Antibody variants against a cyanobacterial sugar metabolism transcriptional regulator

The target, from Cyanophyceae, possibly a single domain (residues unprefixed): MILREVQDYLSQQGKASLAQMELHFRIDADALRGMLQQLVRKGRVRKLPIPPCCQGCVSCRPEQLEFYEWFTTESIRSTNQTCANKSS

The starting antibody Fv (heavy chain H:, light chain L:, each numbered sequentially): VH: QVQLPESGPRLVKPSETLSLTCSVSGESISSSIYQWTWIRQHPGKGLEWIGNIQPDGVTSYSPSLKTRLTISIDTSKNQFYLRLNSATAADTAVYYCARGSLILTSSGLYDFITDVWGQGTTVTVSS VL: DIVMTQSPLSLPVTPGEPASISCRSSQSAVDINGITDLDWYLQKPGQSPQLLIYLASNRASGVPDRFSGSGSGTYFTLKISRVEAEDVGVYYCMQRDFDLDTFGQGTKVEIK

Predicted starting complex, target first:
């Protein structure tokens, strides 16, 4: 079931952009967005605000700026975001 | 102490737009651990879910209403809204706003539950 | 669409006696992760609804232990072990899925 696979991917990654998931699953961004909205409604993930340092990026595709985060006790607290995708 | 007063016109003419406001106090409407819901109750009848909105603007709507329904959020005013176009007498009801809160389940996954309700506001659609 | 069917629709009770309300869902209330998204609400006369039971069997904060929920799949039961006068009102089950929520028709509990 593809919805479960998307959920499991985010639970393992913690945080991912729509572009990362599009590349990983080879599924159209609009179809993935629909599945992610179902997971947001259910309380599995949240959609993150665009980081301030990425606002106004004219060369970015929309799916590069759409990030989703898996809910954990730690993620419920506000966390800083960066434009660079580095492991912390 | 969270409170969810509903407000708006109590009388709406047929074919006009039914518009309601839920003013959230005691909590930030933009918090990702909450979601916001509209429910209605027709005279002498049971509860009907209308739809909900997440702080990021993602909505879910009742299939029977979605062609006429808009739910929106204004985080700067700590309010969310119901608009129902082309009102008919069948839209006469008590309208409630409600809060969904994120909880941890025994499986270790988070889930939303609707835990706080407003007092309700009666809207009559009549000529 | 999901249909939630409650039985009975009207339940006259004698204080001190047990009461039982059932709720059937037209589709399973268990999600892809095995979580049962079935909640119960009580609307006392003249009041807004209040959460009573969540996830089929968990009592909400402040709910007396005489209330219990059980069930799985498509059939759920709310029980009151000893009805008190303050328990009168309309009881609703609600199923939540990934797209929408659906209420049952309600069960009106009142004193005989």
């Amino acid at each position: 079931m593809i919805l479960r696979e998307v959920q499991d991917y985010l639970s393992q990654q913690g945080k991912a952009s729509l572009a990362q998931m599009e590349l990983h699953f080879r599924i159209d961004a609009d179809a993935l967005r629909g599945m992610l909205q179902q997971l947001v409604r259910k309380g599995r993930v949240r959609k993150l605000p665009i980081p301030p340092c990425c606002q106004g990026c004219v060369s970015c595709r929309p799916e590069q700026l759409e990030f989703y985060e898996w809910f954990t006790t730690e993620s419920i607290r506000s966390t800083n975001q960066t434009c660079a995708n580095k492991s912390s | 102490q969270v409170q969810l007063p509903e407000s708006g016109p109590r009388l709406v003419k047929p074919s006009e737009t039914l518009s309601l406001t839920c003013s959230v106090s005691g909590e930030s409407i933009s918090s990702s651990i909450y979601q916001w819901t509209w429910i209605r109750q027709h005279p002498g009848k049971g509860l009907e879910w209308i739809g909900n909105i997440q702080p990021d603007g993602v909505t879910s709507y009742s299939p029977s209403l979605k062609t006429r329904l808009t739910i929106s959020i204004d985080t700067s005013k700590n309010q969310f809204y119901l608009r129902l176009n082309s009102a008919t007498a069948a839209d006469t009801a008590v309208y409630y706003c409600a809060r969904g809160s994120l909880i941890l389940t025994s499986s270790g996954l988070y889930d939303f539950i609707t835990d706080v309700w407003g007092q309700g506001t009666t809207v009559t659609v009549s000529s | 669409d999901i249909v939630m069917t409650q039985s009975p629709l009207s339940l006259p009770v004698t204080p001190g006696e047990p009461a039982s309300i059932s709720c059937r869902s037209s589709q399973s209330a268990v999600d892809i992760n095995g979580i049962t998204d079935l909640d119960w609400y009580l609307q006392k006369p003249g009041q807004s609804p209040q959460l009573l039971i969540y996830l089929a069997s968990n009592r909400a904060s402040g709910v007396p232990d005489r209330f219990s929920g059980s069930g799985s799949g498509t059939y759920f039961t709310l029980k009151i072990s000893r009805v008190e006068a303050e328990d009168v009102g309309v009881y609703y089950c609600m199923q939540r899925d990934f797209d929408l929520d659906t209420f049952g028709q309600g069960t009106k509990v009142e004193i005989k």

All structures and binding effects were computed rather than measured, and may be mistaken.

1. H:N52Y/H:L109Q/L:F98E. H:Asn52 had hydrogen-bonded to Arg41, H:Leu109 had packed against Arg44 and Trp70, and L:Phe98 against Leu3, Gln38 and Lys42. With these changes, the predicted complex was weaker. The tyrosine lay against Arg41 without the hydrogen bond, the glutamine only grazed its neighbours, and the glutamate lost Leu3 and Lys42. Giving up two hydrophobic side chains probably contributed.

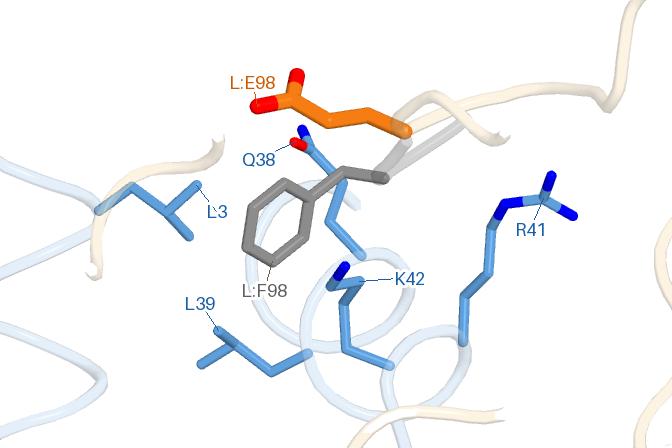
L:F98E near Leu3, Gln38 and Lys42, with the old side chain gray, the new one orange and target residues blue. Dashes in these pictures mark polar contacts in a single prediction; the text follows the consensus of the predictions, so the two can differ.

2. H:L102F/H:D111E. In CDR-H3, H:Leu102 had contacted Gly43, Phe71 and Ile76, while H:Asp111 had only brushed Lys42, Gly43 and Arg44. The mutant was predicted to be neutral for binding. The phenylalanine exchanged Ile76 for Thr73, and the longer acid formed salt bridges with Lys42 and Arg44. Lost CDR-H2 contacts with Gln37 and Val40 may have offset any gain.

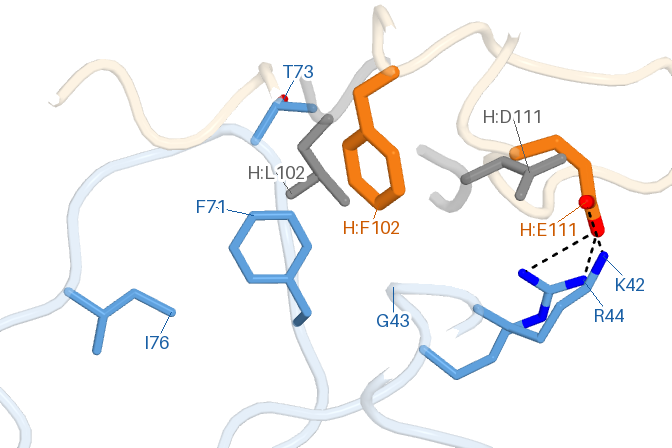
H:L102F/H:D111E with Lys42, Arg44, Phe71, Thr73 and Ile76.

3. H:F112G/L:D97L. H:Phe112 had covered Gly43, and the backbone of L:Asp97 had hydrogen-bonded to Arg41. Binding was expected to be poorer. The glycine barely reached Lys42, and the leucine held no lasting contact. A target glycine leaves room for a large side chain, and removing the ring probably left that space unfilled.

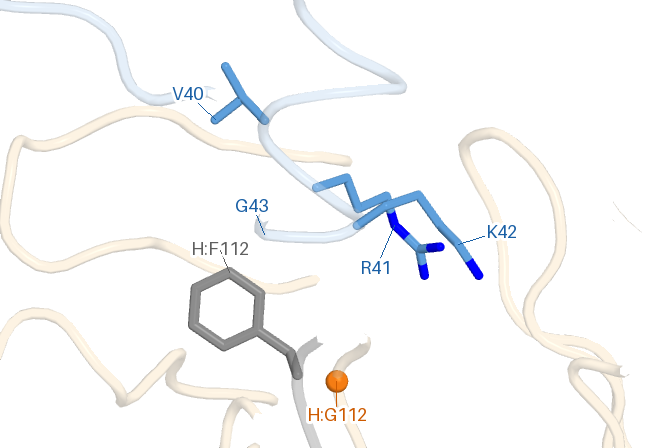
H:F112G beside Arg41, Lys42 and Gly43.

4. H:L109V/H:Y110F. H:Leu109 had rested on Arg44 and Trp70; H:Tyr110 had packed against Phe71, Thr72 and Ile76 and hydrogen-bonded to Thr73. The modelled complex was tighter, and this mutant became the baseline. Both residues kept their packing, while the Thr73 bond disappeared. H:Ser60 gained contact with Arg41, and H:Asp111 a salt bridge to Lys42. The hydroxyl seemed dispensable on this largely hydrophobic patch, though neither change was tested alone.

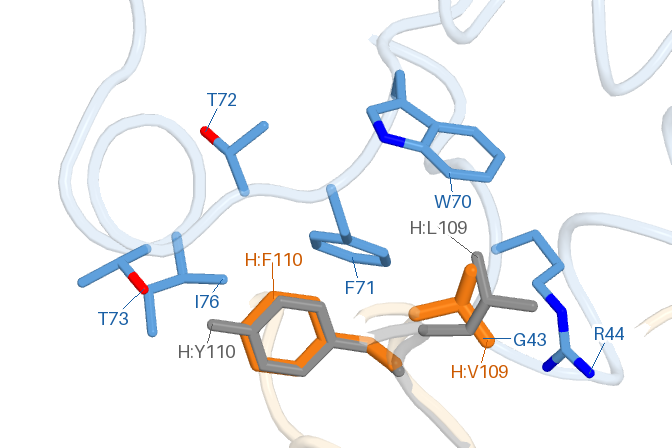
H:L109V/H:Y110F against Arg44, Trp70, Phe71, Thr73 and Ile76.

5. H:I33G/H:V109F/L:D97Q. H:Ile33 had touched Ile76, H:Val109 had touched Arg44 and Trp70, and L:Asp97 had bonded to Arg41 through its backbone. The computed verdict was destabilizing. The phenylalanine and glutamine preserved those contacts, but the glycine lost Ile76, and other heavy-chain contacts with Gly43, Arg46 and Lys47 vanished. A less well supported CDR-H1 was one possible cause.

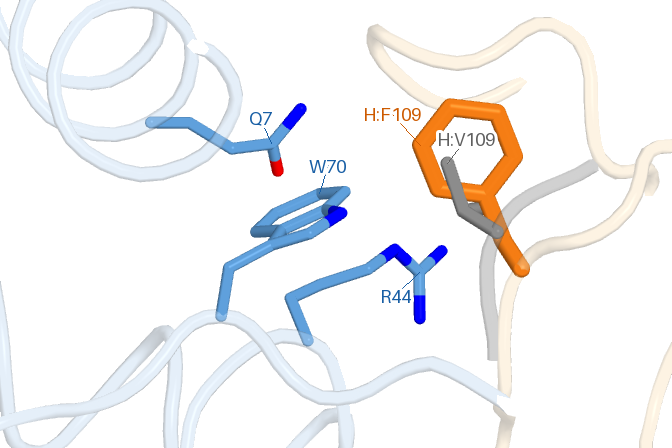
H:V109F near Gln7, Arg44 and Trp70.

6. L:I32K/L:D101Q. L:Ile32 had packed against Leu3 and Arg4 in the target's N-terminal helix, and L:Asp101 had formed a salt bridge with Arg41. Predicted binding was far poorer. No reliable bound structure emerged, so contacts could not be assessed. Placing a positive charge beside Arg4 while removing the counter-charge of Arg41 plausibly clashed with this basic surface.

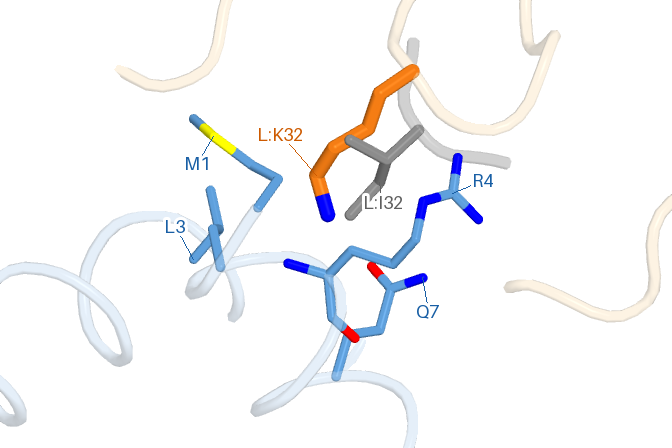
L:I32K with Met1, Leu3, Arg4 and Gln7.

7. L:I35M/L:R96T. L:Ile35 had scarcely reached Arg44, and L:Arg96 had held its positive charge close to Lys42. With both replaced, the predicted complex was about as tight as before. The methionine made no persistent contact, and the threonine only skimmed Arg41 and Lys42. Removing the like charge brought no evident benefit in this pairing.

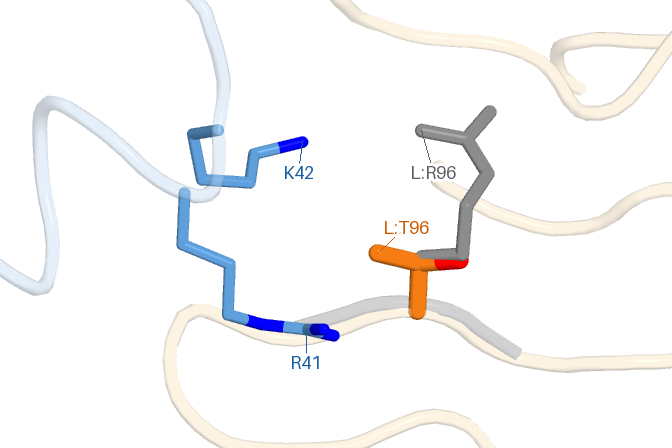
L:R96T beside Arg41 and Lys42.

8. H:I33P/H:V58D/L:D101N. H:Ile33 had contacted Ile76, H:Val58 had packed against Gln37, Val40 and Lys47, and L:Asp101 had paired with Arg41. The mutant was computed to be strongly destabilizing for binding. The proline touched Phe71 and Ile76, but the aspartate made only a hydrogen bond to Gln37, and the asparagine let go of Arg41. The lost salt bridge and the lost valine packing were both plausible causes.

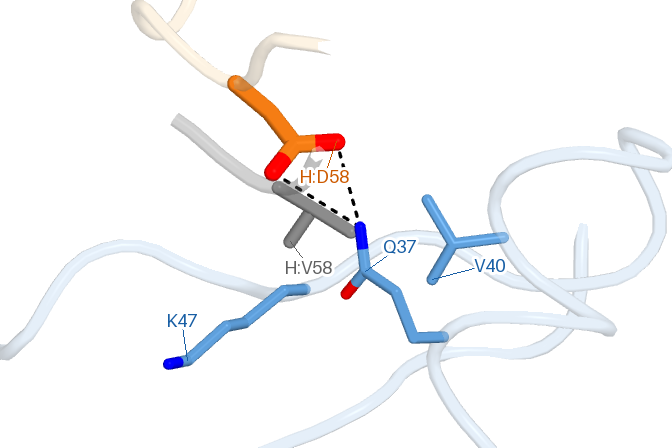
H:V58D with Gln37, Val40 and Lys47.

9. H:S60Q/H:V109T. H:Ser60 had lain against Arg41, and H:Val109 against Arg44 and Trp70. Binding was expected to be comparable. Both replacements kept the same partners. Threonine has nearly the shape of valine, which suggested that a compact branched side chain could serve here even with a hydroxyl.

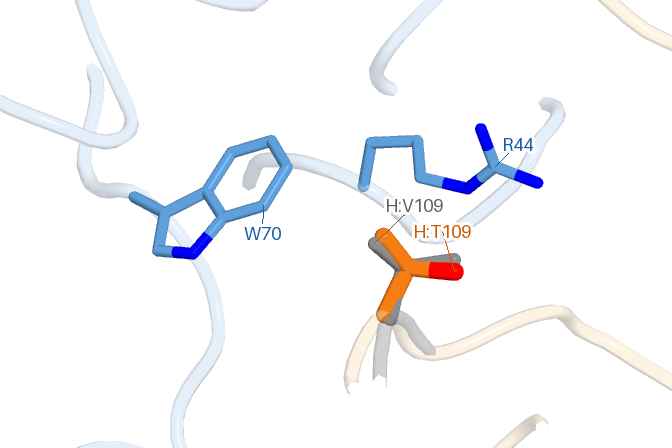
H:V109T against Arg44 and Trp70.

10. L:N33D/L:D97Q. L:Asn33 had hydrogen-bonded to Gln7 and Arg44, and the L:Asp97 backbone to Arg41. When these changes were introduced, the modelled complex was weaker. The new aspartate kept Gln7 and formed salt bridges with Arg4 and Arg44, but the glutamine lost Arg41, as did H:Asn52. Weakened anchoring of Arg41 may have outweighed the new ion pairs.

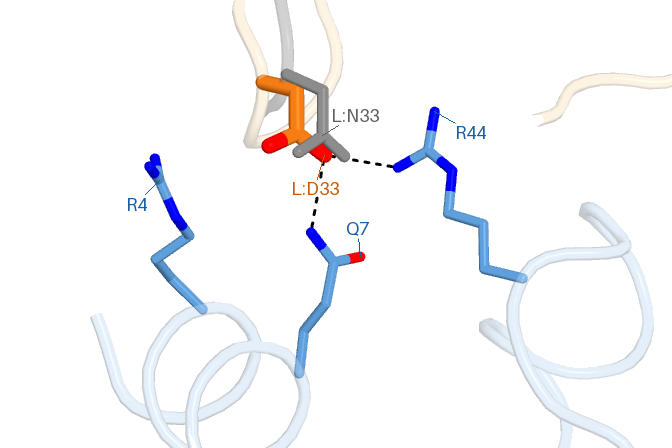
L:N33D among Arg4, Gln7 and Arg44.

11. H:L102M/L:I32G/L:D99Y. H:Leu102 had touched Gly43, Phe71 and Ile76, L:Ile32 had touched Leu3 and Arg4, and L:Asp99 had hydrogen-bonded to Gln38. The predicted effect was strongly destabilizing. The methionine retained only Phe71, the glycine only a backbone bond to Arg4, and the tyrosine leaned on Gln38 without bonding. Thinner packing at two separate patches probably contributed.

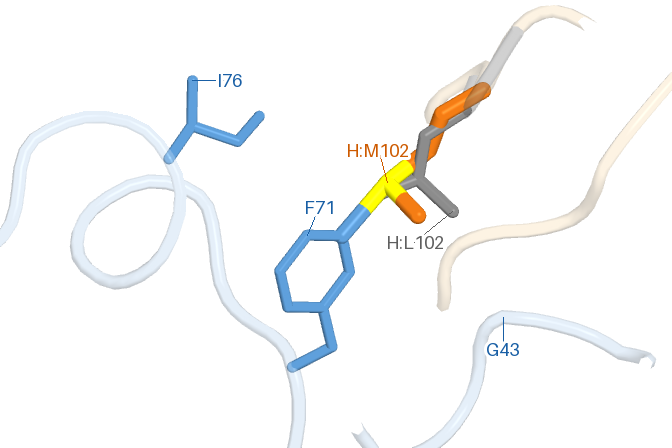
H:L102M near Gly43, Phe71 and Ile76.

12. H:D111T/L:I32F. H:Asp111 had formed salt bridges with Lys42 and Arg44, and L:Ile32 had packed against Leu3 and Arg4. Binding was predicted to be better, and both changes entered the baseline. The threonine hydrogen-bonded to the Lys42 backbone, while the phenylalanine extended the packing to Gln7. Broader coverage of the helix may have helped, and the two salt bridges were apparently replaceable.

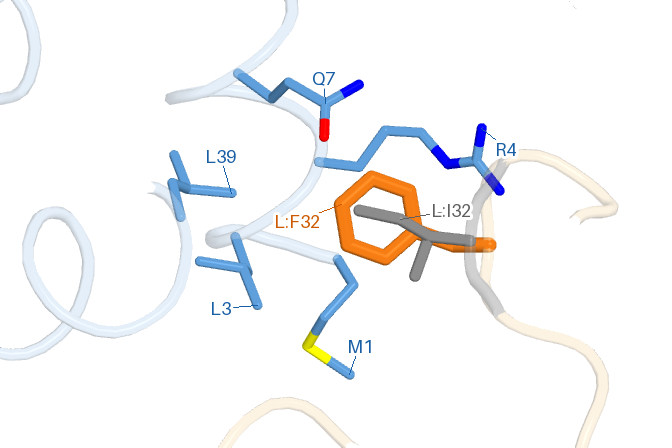
L:I32F against Met1, Leu3, Arg4 and Gln7.

13. H:S32D/H:S60P/L:D99P. H:Ser32 had hydrogen-bonded to Arg46, H:Ser60 had grazed Arg41, and L:Asp99 had bonded to Gln38 and Arg41. The computed complex was weaker. The aspartate formed a salt bridge with Arg46, and both prolines contacted Gln38 and Arg41. However, CDR-H2 lost its hydrogen bond to Arg41 and its former packing on Val40 and Lys47, perhaps because proline constrained the backbone.

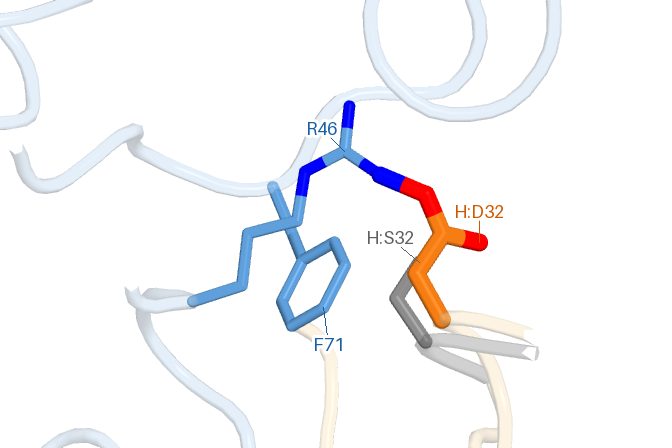
H:S32D near Arg46 and Phe71.

14. L:F32E/L:F98D. L:Phe32 had covered Leu3, Arg4 and Gln7, and L:Phe98 had covered Leu3, Gln38 and Lys42. The pair was predicted to destabilize binding. The glutamate kept only a backbone bond to Arg4; the aspartate gained a salt bridge to Lys42 but lost Leu3. Charge complementarity seemed a poor substitute for two rings sharing that leucine.

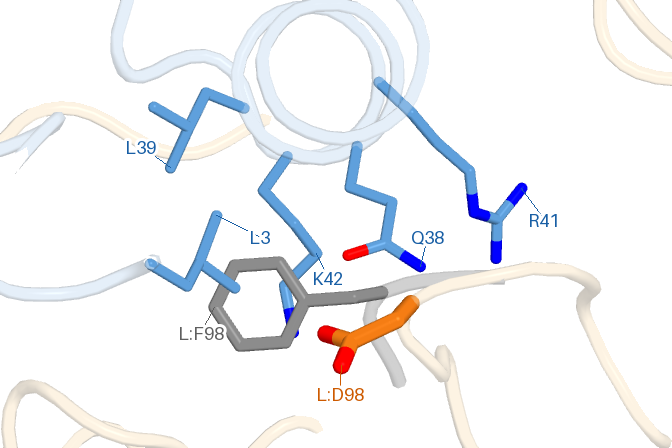
L:F98D with Leu3, Gln38, Arg41 and Lys42.

15. H:F112W/L:N33H/L:F98E. H:Phe112 had packed along Arg41, Lys42 and Gly43, with a backbone bond to Lys42. L:Asn33 had bonded to Gln7 and Arg44, and L:Phe98 had touched Leu3, Gln38 and Lys42. Binding was expected to be poorer. The histidine kept both partners, but the tryptophan lost Arg41 and the backbone bond, and the glutamate lost all its packing. An acid again appeared ill suited to position L:98.

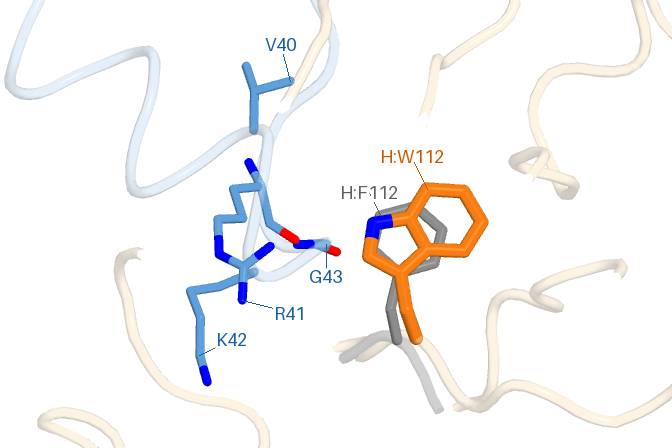
H:F112W along Arg41, Lys42 and Gly43.

16. H:V109L/L:D99S/L:D101G. H:Val109 had rested on Arg44 and Trp70, L:Asp99 had bonded to Gln38 and Arg41, and L:Asp101 had paired with Arg41. The predicted complex was far weaker. The antibody shifted on the target, and none of the new residues held a stable contact. Since the starting design had accommodated H:Leu109, the loss of two acids around Arg41 was the likelier cause.

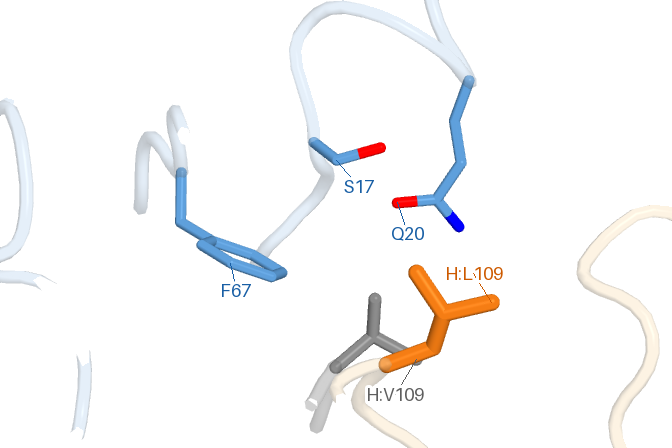
H:V109L with target Ser17, Gln20 and Phe67, the baseline binder superimposed on the mutant's pose.

17. H:Q54S/L:N33D/L:R96H. H:Gln54 had touched Val40, L:Asn33 had bonded to Gln7 and Arg44, and the L:Arg96 backbone to Lys42. The computed verdict was stabilizing, and the mutant became the baseline. The serine hardly reached Val40, the aspartate kept Gln7 and formed a salt bridge with Arg44, and the histidine added a hydrogen bond to Lys42. Better matching of these basic residues probably helped. L:N33D had also appeared in the unfavourable mutant 10, so its own contribution remained uncertain.

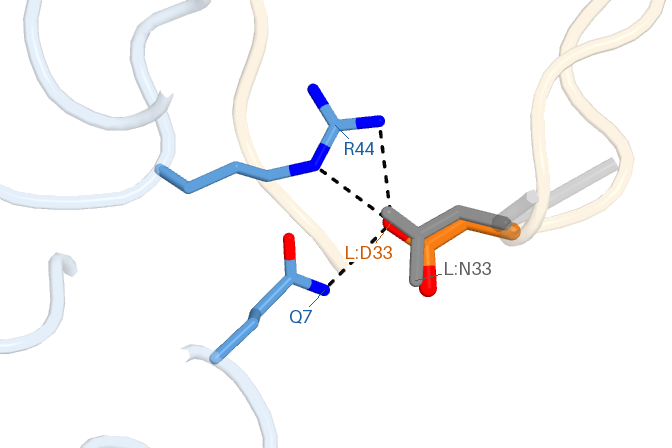
L:N33D beside Gln7 and Arg44.

The best design carried H:Q54S/H:L109V/H:Y110F/H:D111T/L:I32F/L:N33D/L:R96H and was predicted to bind far better than the start, with a confidently modelled interface: VH: QVQLPESGPRLVKPSETLSLTCSVSGESISSSIYQWTWIRQHPGKGLEWIGNISPDGVTSYSPSLKTRLTISIDTSKNQFYLRLNSATAADTAVYYCARGSLILTSSGVFTFITDVWGQGTTVTVSS VL: DIVMTQSPLSLPVTPGEPASISCRSSQSAVDFDGITDLDWYLQKPGQSPQLLIYLASNRASGVPDRFSGSGSGTYFTLKISRVEAEDVGVYYCMQHDFDLDTFGQGTKVEIK

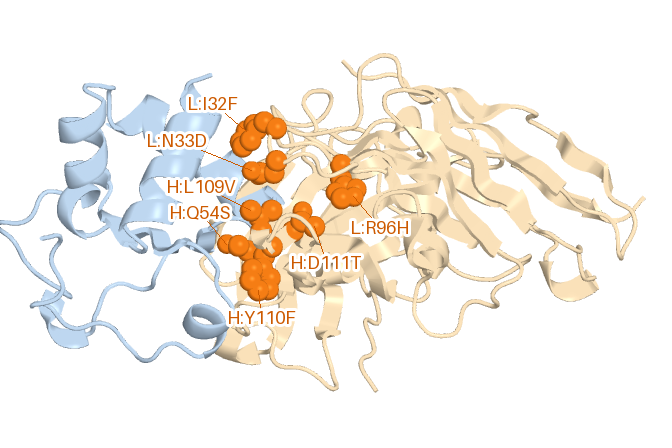
The whole final complex, with the target pale blue, the binder pale orange and side chains differing from the start as orange spheres.

The predictions favoured acidic and hydrogen-bonding partners for the target's Arg41, Lys42 and Arg44. Arg41 was held by L:Asp101, H:Asn52 and the CDR-L3 backbone, Lys42 by L:Asp37 and L:His96, and Arg44 by L:Asp31 and L:Asp33, with H:Thr111 bonding to both Arg44 and the Lys42 backbone. Every mutant lacking L:Asp101 had far poorer predicted binding, and those replacing L:Asp97 or L:Asp99 also declined, although always alongside other changes.

Around this charged centre, the models preferred hydrophobic packing: phenylalanines at L:32 and L:98 over Leu3, H:Leu102 and H:Phe110 on Phe71 and Ile76, H:Phe112 over Gly43, and a compact branched residue at H:109 against Trp70. The changes to avoid, by these predictions, were charged residues at L:32 or L:98, glycine in place of a packing side chain, and anything that left Arg41 without its salt bridge.